The target was the putative sporulation protein YqfC from Eubacteriales, possibly a single domain of it.

Target sequence: MLVFNMIRENISDNLKLPKEILLGASVLHVTGQYEIYIENYKNIIEYTDTLIKLQGKTCKMYITGKNLHIEYFNNEDMKIKGRFKNIEFV

Starting antibody Fv, with VH and VL each numbered sequentially: VH: EVQLQQSGPELVKPGASVKVSCKASGYNIDQYIMYWVKQNHGESLEWIAYIMGIFDITFYNQKFQGKATVTLDKSSSTAFMHLNSLTSEDSAVYYCARYNGYYDFWGQGTLVTVSA VL: QAVVTQESALTTSPGETVTLTCRSSTGAITGGHTINWVQEKPDHLFSGLIGVGNKRVPGVPARFSGSLTGDKAVLTITGAQTEDEAIYFCALLDSRVVVFGGGTKLTVL

Here is the predicted structure of the unmutated complex.
Amino acid sequence: MLVFNMIRENISDNLKLPKEILLGASVLHVTGQYEIYIENYKNIIEYTDTLIKLQGKTCKMYITGKNLHIEYFNNEDMKIKGRFKNIEFV
Amino acid sequence: EVQLQQSGPELVKPGASVKVSCKASGYNIDQYIMYWVKQNHGESLEWIAYIMGIFDITFYNQKFQGKATVTLDKSSSTAFMHLNSLTSEDSAVYYCARYNGYYDFWGQGTLVTVSA
Amino acid sequence: QAVVTQESALTTSPGETVTLTCRSSTGAITGGHTINWVQEKPDHLFSGLIGVGNKRVPGVPARFSGSLTGDKAVLTITGAQTEDEAIYFCALLDSRVVVFGGGTKLTVL
Repeated sequence: MLVFNMIRENISDNLKLPKEILLGASVLHVTGQYEIYIENYKNIIEYTDTLIKLQGKTCKMYITGKNLHIEYFNNEDMKIKGRFKNIEFV
Repeated sequence: EVQLQQSGPELVKPGASVKVSCKASGYNIDQYIMYWVKQNHGESLEWIAYIMGIFDITFYNQKFQGKATVTLDKSSSTAFMHLNSLTSEDSAVYYCARYNGYYDFWGQGTLVTVSA
Repeated sequence: QAVVTQESALTTSPGETVTLTCRSSTGAITGGHTINWVQEKPDHLFSGLIGVGNKRVPGVPARFSGSLTGDKAVLTITGAQTEDEAIYFCALLDSRVVVFGGGTKLTVL
């Protein structure tokens, strides 16, 4: 596994592509406890006003809180607002 | 490219129902939020509802609870808004609009006229 | 329920900078709110202009910019053009509730 990851990072550097895309990472930008901007997610598993479950490329992301809502989404990014309590990577 | 094509004008009697369609082309309809907006005769706008097709989840303006029902048919790439128990206050132009953090595409509007 | 207030009408001239405002009855509009700006031209031709984070909709000219000033949201048209004559609506998104302003009729003479 470690050698495979090293090879992937070398390829990314040589091709000058974003490492997040080549390595399959989702990117979360968290502002305070009220906004999460997510890039490079794969799918949305569950959505309630207290729990949002997302499928990333390498892991799942479980976001808990109050008054949670997805402000917008598309095939590349999304923005979630509310009062966040916990972000769990599964 | 991306287009939202709405159904034609409707002239209906009080108490009847109407179903407005909004056909999306150029993108996957369930990957974006779709808004429905009412433009009253005096130019004011009101939000009716929005639908998240991928979840089959709809959020309604409380004012339109029981009046409007919004659905989405993924196989035909078409959003629908059903208005029931029509009165003269429902006479308006109705729009669908795609939302992506901004309203980037709008339907051409559907005129609904409720006349005795 | 919030009431969103805009100037009913404004007049400007080609090349001038004009500022349209948007205020909420429930308090100051802050960075925690989302404001959308929408343009209506004759025959019910609607176009989005500005959205989340004051981002312009792709294809909207750079003369349109959004900002927050004091307690209110502002749409600025820097160097107004005759084709900018239109009605401009702001939409306030707070949680899941959307409220449109009454619209500002902009005349360019």

All structures and binding effects described here were predicted by computation, not measured in a laboratory.

## Variant 1: VH 55 and VL 34

Computationally, the binder carrying VH Phe55 to Tyr and VL Thr34 to Gly bound far less favorably than the starting design, which remained the working design. In CDR-H2, Phe55 had rested against target Ile44, Tyr47 and Ile70. In CDR-L1, Thr34 had hydrogen-bonded to target Glu71 and Lys81, which glycine has no side chain to do. The variant yielded no reliable pose, and this pair alone could not show which replacement was responsible.

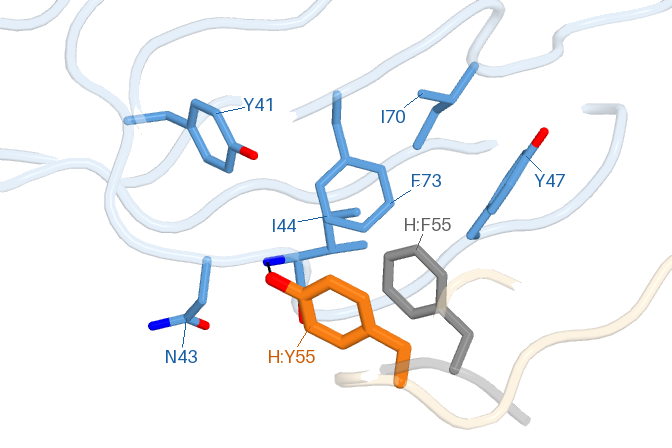
VH Phe55 to Tyr near target Ile44, Tyr47, Ile70 and Phe73, with the old side chain gray, the new one orange and target residues blue. The close-ups each come from a single predicted structure, whose polar contacts are dashed; the text counts only contacts that most of the models share.

## Variant 2: VL 95

For VL Ser95 to Ile, in CDR-L3, predicted binding held steady. A backbone hydrogen bond to target His69 gave way to packing against target Asn67 and His69, apparently an even exchange. Serine was retained.

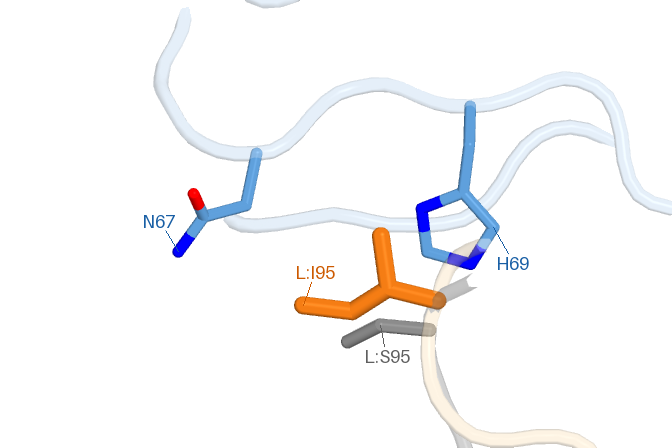
VL Ser95 to Ile beside target Asn67 and His69.

## Variant 3: VL 95

With VL Ser95 to Ala, the binder was expected to bind about as tightly as the working design. Alanine only grazed target His69 and lacked the hydrogen bond, suggesting that this bond contributed little. Serine again stayed.

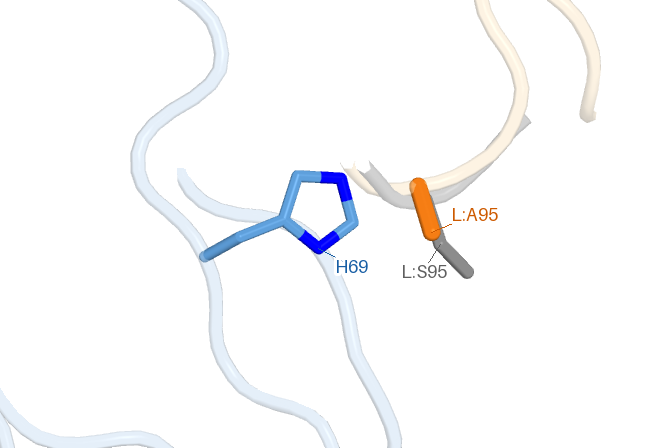
VL Ser95 to Ala beside target His69.

## Variant 4: VH 55 and 59

VH Phe55 to His and VH Phe59 to Ser left the modelled hold on the target much as it was, and neither was kept. Both CDR-H2 positions lost steady contact, although Phe59 had only brushed target Tyr47. New contacts from VH Ile33 to target Tyr72 and from VH Ile54 to target Ile44 may have compensated.

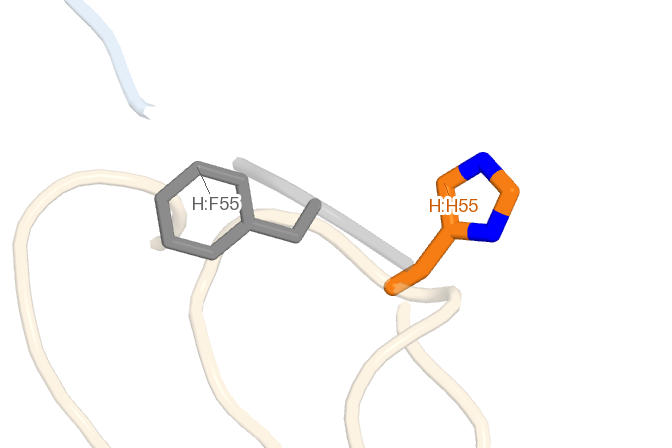
VH Phe55 to His, with the old binder laid onto the new pose and no target residue close enough to draw.

## Variant 5: VH 59

Computationally, the binder carrying VH Phe59 to Trp bound comparably to the working design, which was unchanged. The larger ring did not develop the marginal contact with target Tyr47, and instead made no lasting contact at all.

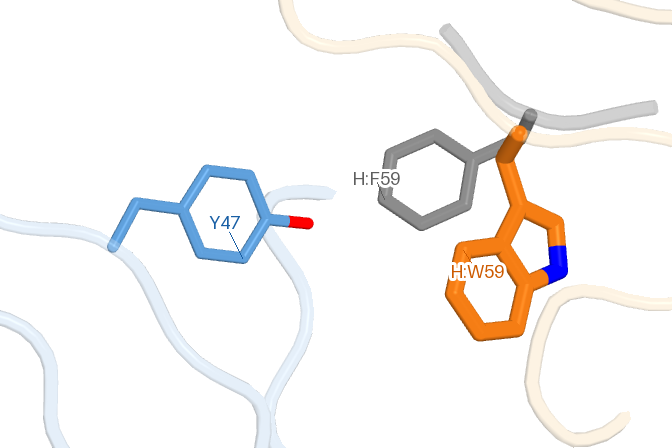
VH Phe59 to Trp near target Tyr47.

## Variant 6: VL 34

For VL Thr34 to Gln, predicted binding deteriorated, and threonine stayed. Glutamine still lay against target Glu71 but formed neither hydrogen bond. VL Val52, Leu93 and Ser95 also lost contacts with target Lys79, Glu71 and His69, respectively. Polarity alone was apparently insufficient: the short threonine probably placed its hydroxyl where the longer amide could not substitute.

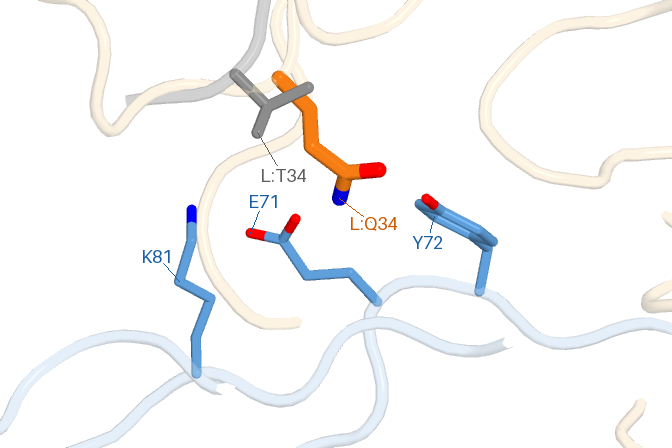
VL Thr34 to Gln near target Glu71, Tyr72 and Lys81.

## Variant 7: VH 31 and 52

With VH Gln31 to Asp and VH Met52 to Ile, the binder was expected to bind much less tightly, and both were discarded. Gln31, in CDR-H1, had skimmed target Phe73, Asn74 and Asn75, while Met52, in CDR-H2, had fitted against target Tyr47, Ile70 and Phe73. No dependable pose emerged, so the new charge and the branched side chain were both possible causes.

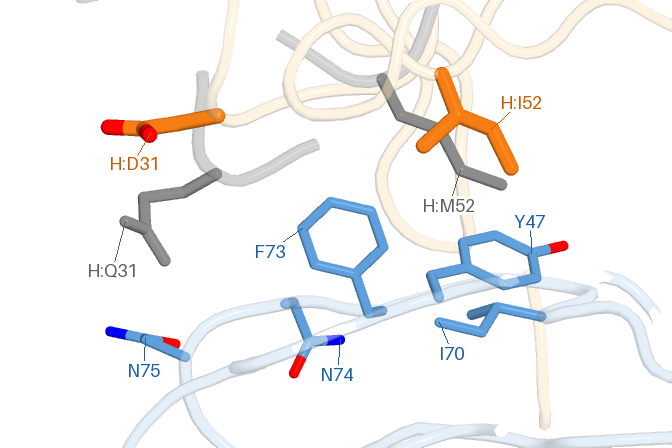
VH Gln31 to Asp and Met52 to Ile near target Tyr47, Ile70, Phe73, Asn74 and Asn75.

## Variant 8: VH 30

VH Asp30 to Thr left the predicted grip essentially unchanged and was not adopted. Both residues made only glancing contact with target Phe73, so the charge at this edge of CDR-H1 seemed unimportant.

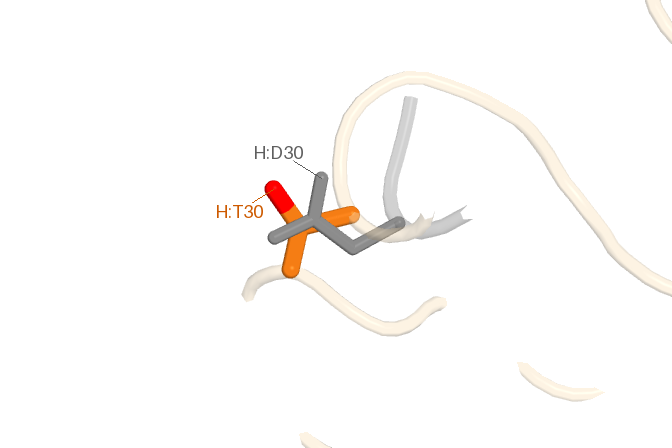
VH Asp30 to Thr, with no target residue close enough to draw.

## Variant 9: VH 55

Computationally, the binder carrying VH Phe55 to Tyr alone bound comparably to the working design, which kept phenylalanine. Tyrosine hydrogen-bonded to the backbone of target Ile44 and leaned on that residue and target Phe73, giving up target Tyr47 and Ile70. This tolerance pointed to VL Thr34 to Gly as the likely cause of the loss in variant 1.

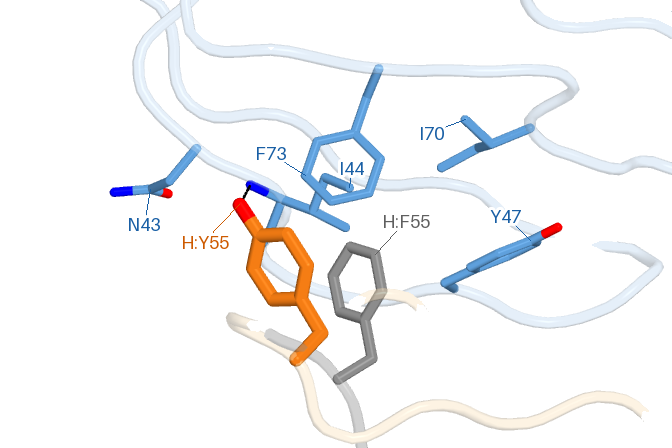
VH Phe55 to Tyr near target Asn43, Ile44, Tyr47, Ile70 and Phe73.

## Variant 10: VH 59

For VH Phe59 to Tyr, predicted binding held steady, and phenylalanine remained. The added hydroxyl found no partner, and the ring still just reached target Tyr47, as befitted a peripheral position.

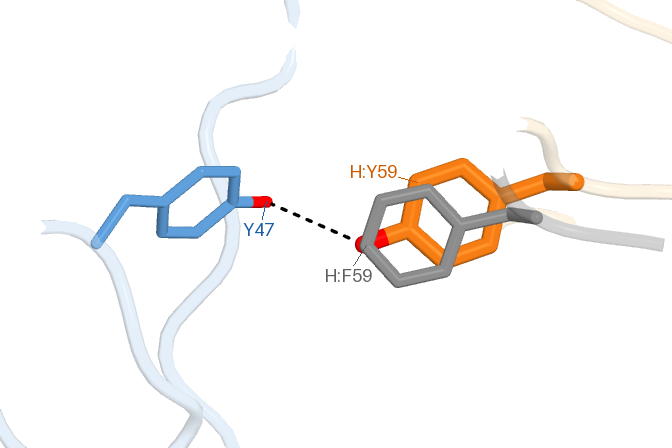
VH Phe59 to Tyr near target Tyr47.

## Variant 11: VH 55 and 57

With VH Phe55 to Gly and VH Ile57 to Thr, the binder was expected to bind about as tightly as before, and neither was kept. Glycine surrendered the ring's contacts, but Thr57 settled against target Tyr47, which isoleucine had scarcely reached, and VH Ile54 met target Ile44. Neighbors in CDR-H2 again seemed able to cover for Phe55.

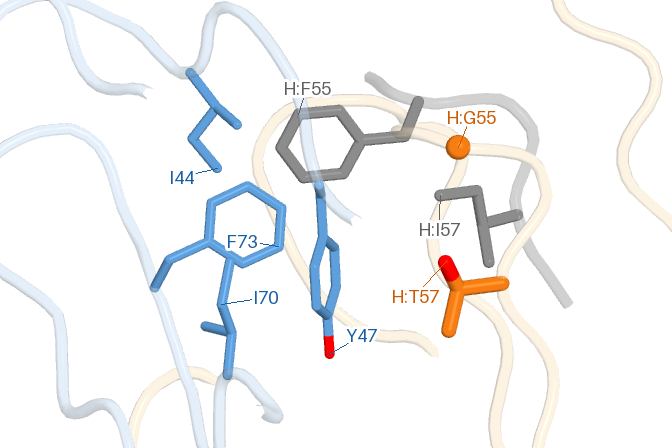
VH Phe55 to Gly and Ile57 to Thr near target Ile44, Tyr47, Ile70 and Phe73.

## Variant 12: VH 32 and VL 93

VH Tyr32 to Met and VL Leu93 to Arg tightened the modelled hold, and this variant became the working design. Met32, in CDR-H1, contacted target Asn74 as tyrosine had. In CDR-L3, leucine had merely rested against target Glu71, whereas arginine added a salt bridge to it and hydrogen bonds to the backbone of target Ile70 and Glu71. VH Tyr99 also gained a hydrogen bond to that glutamate. Charge complementarity was a plausible explanation, although neither replacement was tested alone.

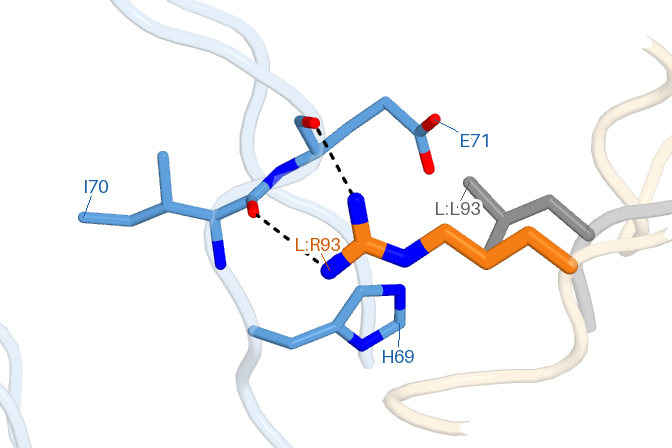
VL Leu93 to Arg near target His69, Ile70 and Glu71.

## Variant 13: VH 54 and VL 93

Computationally, the binder carrying VH Ile54 to Leu and VL Arg93 to Phe bound less favorably than the working design, so both were dropped. Leu54 kept target Phe73 but lost target Ile44. Phe93 made little contact with target Glu71, and the salt bridge and backbone hydrogen bonds disappeared. This fitted a preference for a positive hydrogen-bond donor there, though Leu54 may have shared the blame.

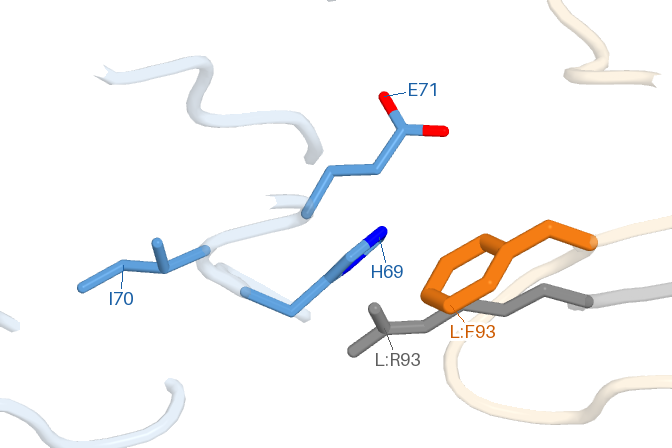
VL Arg93 to Phe near target His69, Ile70 and Glu71.

## Variant 14: VH 33 and VL 94

For VH Ile33 to Phe with VL Asp94 to Tyr, predicted binding improved, and both entered the working design. In CDR-H1, isoleucine had contacted only target Phe73, whereas the broad phenylalanine ring spanned target Ile70, Glu71, Tyr72 and Phe73. The gain came despite VH Tyr99 and VL Arg93 each losing a hydrogen bond to target Glu71. Neither residue at VL 94 made steady contact, so the wider packing was the likelier cause, but an indirect effect on CDR-L3 remained possible.

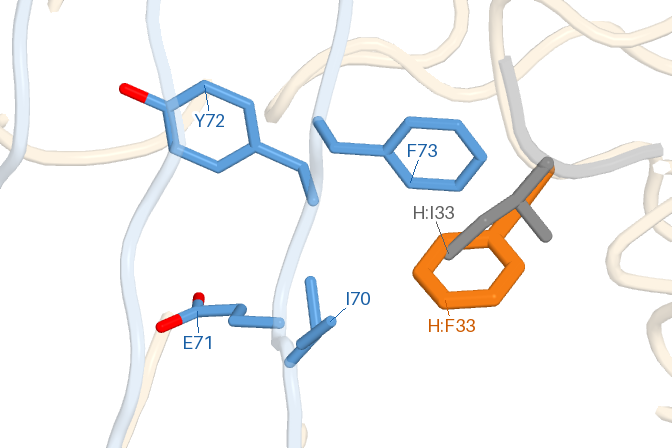
VH Ile33 to Phe beside target Ile70, Glu71, Tyr72 and Phe73.

## Variant 15: VL 96

With VL Arg96 to Thr, the binder was expected to bind more tightly, and the replacement was carried forward. This CDR-L3 position kept its contact with target His69 but lost a hydrogen bond to the backbone of target Leu68, while VH Ile57 gained contact with target Tyr47. The contacts did not clearly explain the improvement; a shorter side chain may have been less costly to immobilize.

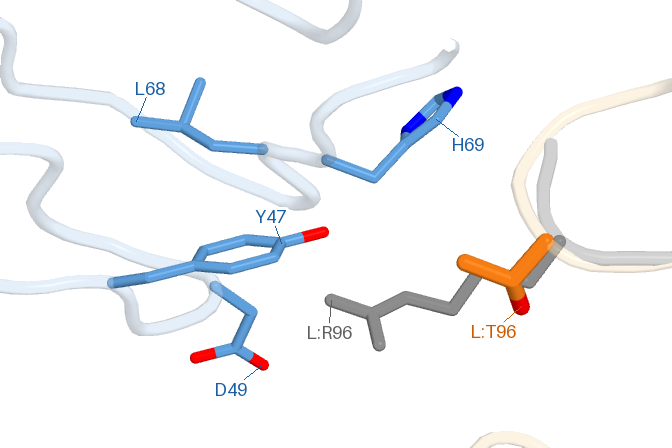
VL Arg96 to Thr near target Tyr47, Asp49, Leu68 and His69.

## Variant 16: VH 31 and 52

VH Gln31 to Asn and VH Met52 to Ile left the predicted hold far looser, and the working design stood. Asn31 kept contact with target Asn75 and added a backbone-to-backbone hydrogen bond with target Asn74. Ile52 still met target Tyr47 and Phe73, although VH Ile54 lost the latter. These modest changes did not account for so large a decline. Ile52 was shared with variant 7, suggesting that flexible, unbranched methionine fitted better, but VH 31 had changed both times.

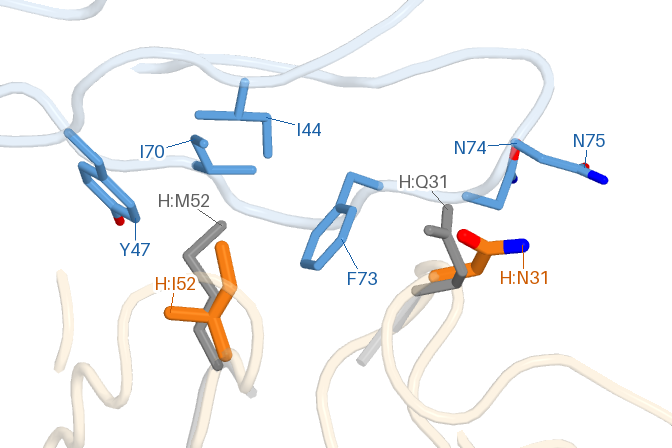
VH Gln31 to Asn and Met52 to Ile near target Tyr47, Ile70, Phe73, Asn74 and Asn75.

## What the predictions favored

Variant 15 was the best design overall, with a confidently modelled interface and far better predicted binding than the start. It carried VH Tyr32 to Met and Ile33 to Phe, together with VL Leu93 to Arg, Asp94 to Tyr and Arg96 to Thr.

Final sequence: VH: EVQLQQSGPELVKPGASVKVSCKASGYNIDQMFMYWVKQNHGESLEWIAYIMGIFDITFYNQKFQGKATVTLDKSSSTAFMHLNSLTSEDSAVYYCARYNGYYDFWGQGTLVTVSA VL: QAVVTQESALTTSPGETVTLTCRSSTGAITGGHTINWVQEKPDHLFSGLIGVGNKRVPGVPARFSGSLTGDKAVLTITGAQTEDEAIYFCALRYSTVVVFGGGTKLTVL

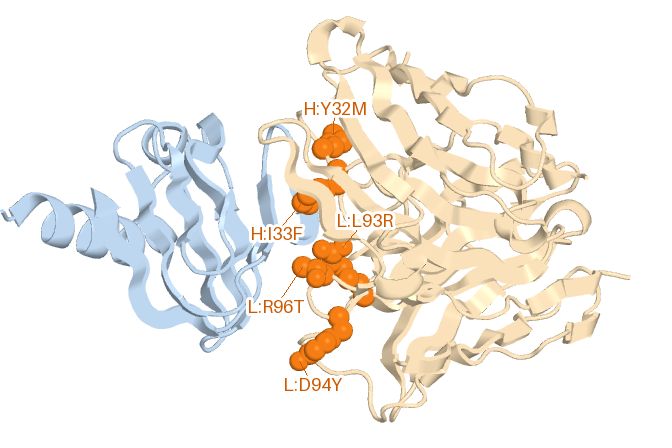
The final complex, with the target pale blue, the binder pale orange and side chains that differ from the start as orange spheres.

The interface centered on the target strand from His69 to Phe73, flanked by target Tyr47 and Asn74. The predictions favored hydrophobic coverage from VH: an aromatic ring at 33 across the strand, and methionine at 52 against target Tyr47 and Phe73. In CDR-H3, VH Tyr99 lay against target Tyr72 and VH Asn100 hydrogen-bonded to target Asn74, though neither was varied.

From VL, they favored a short hydroxyl-bearing residue at 34 for target Glu71 and Lys81, and threonine over arginine at 96 beside target His69. Arginine at VL 93 also appeared to suit target Glu71, although the final model showed only packing there, without the earlier salt bridge.

VH 30, 55, 57 and 59 and VL 95 tolerated the replacements tried, without predicted gain. The changes to avoid were glutamine or probably glycine at VL 34 and, on the evidence of paired replacements only, isoleucine at VH 52 and phenylalanine at VL 93.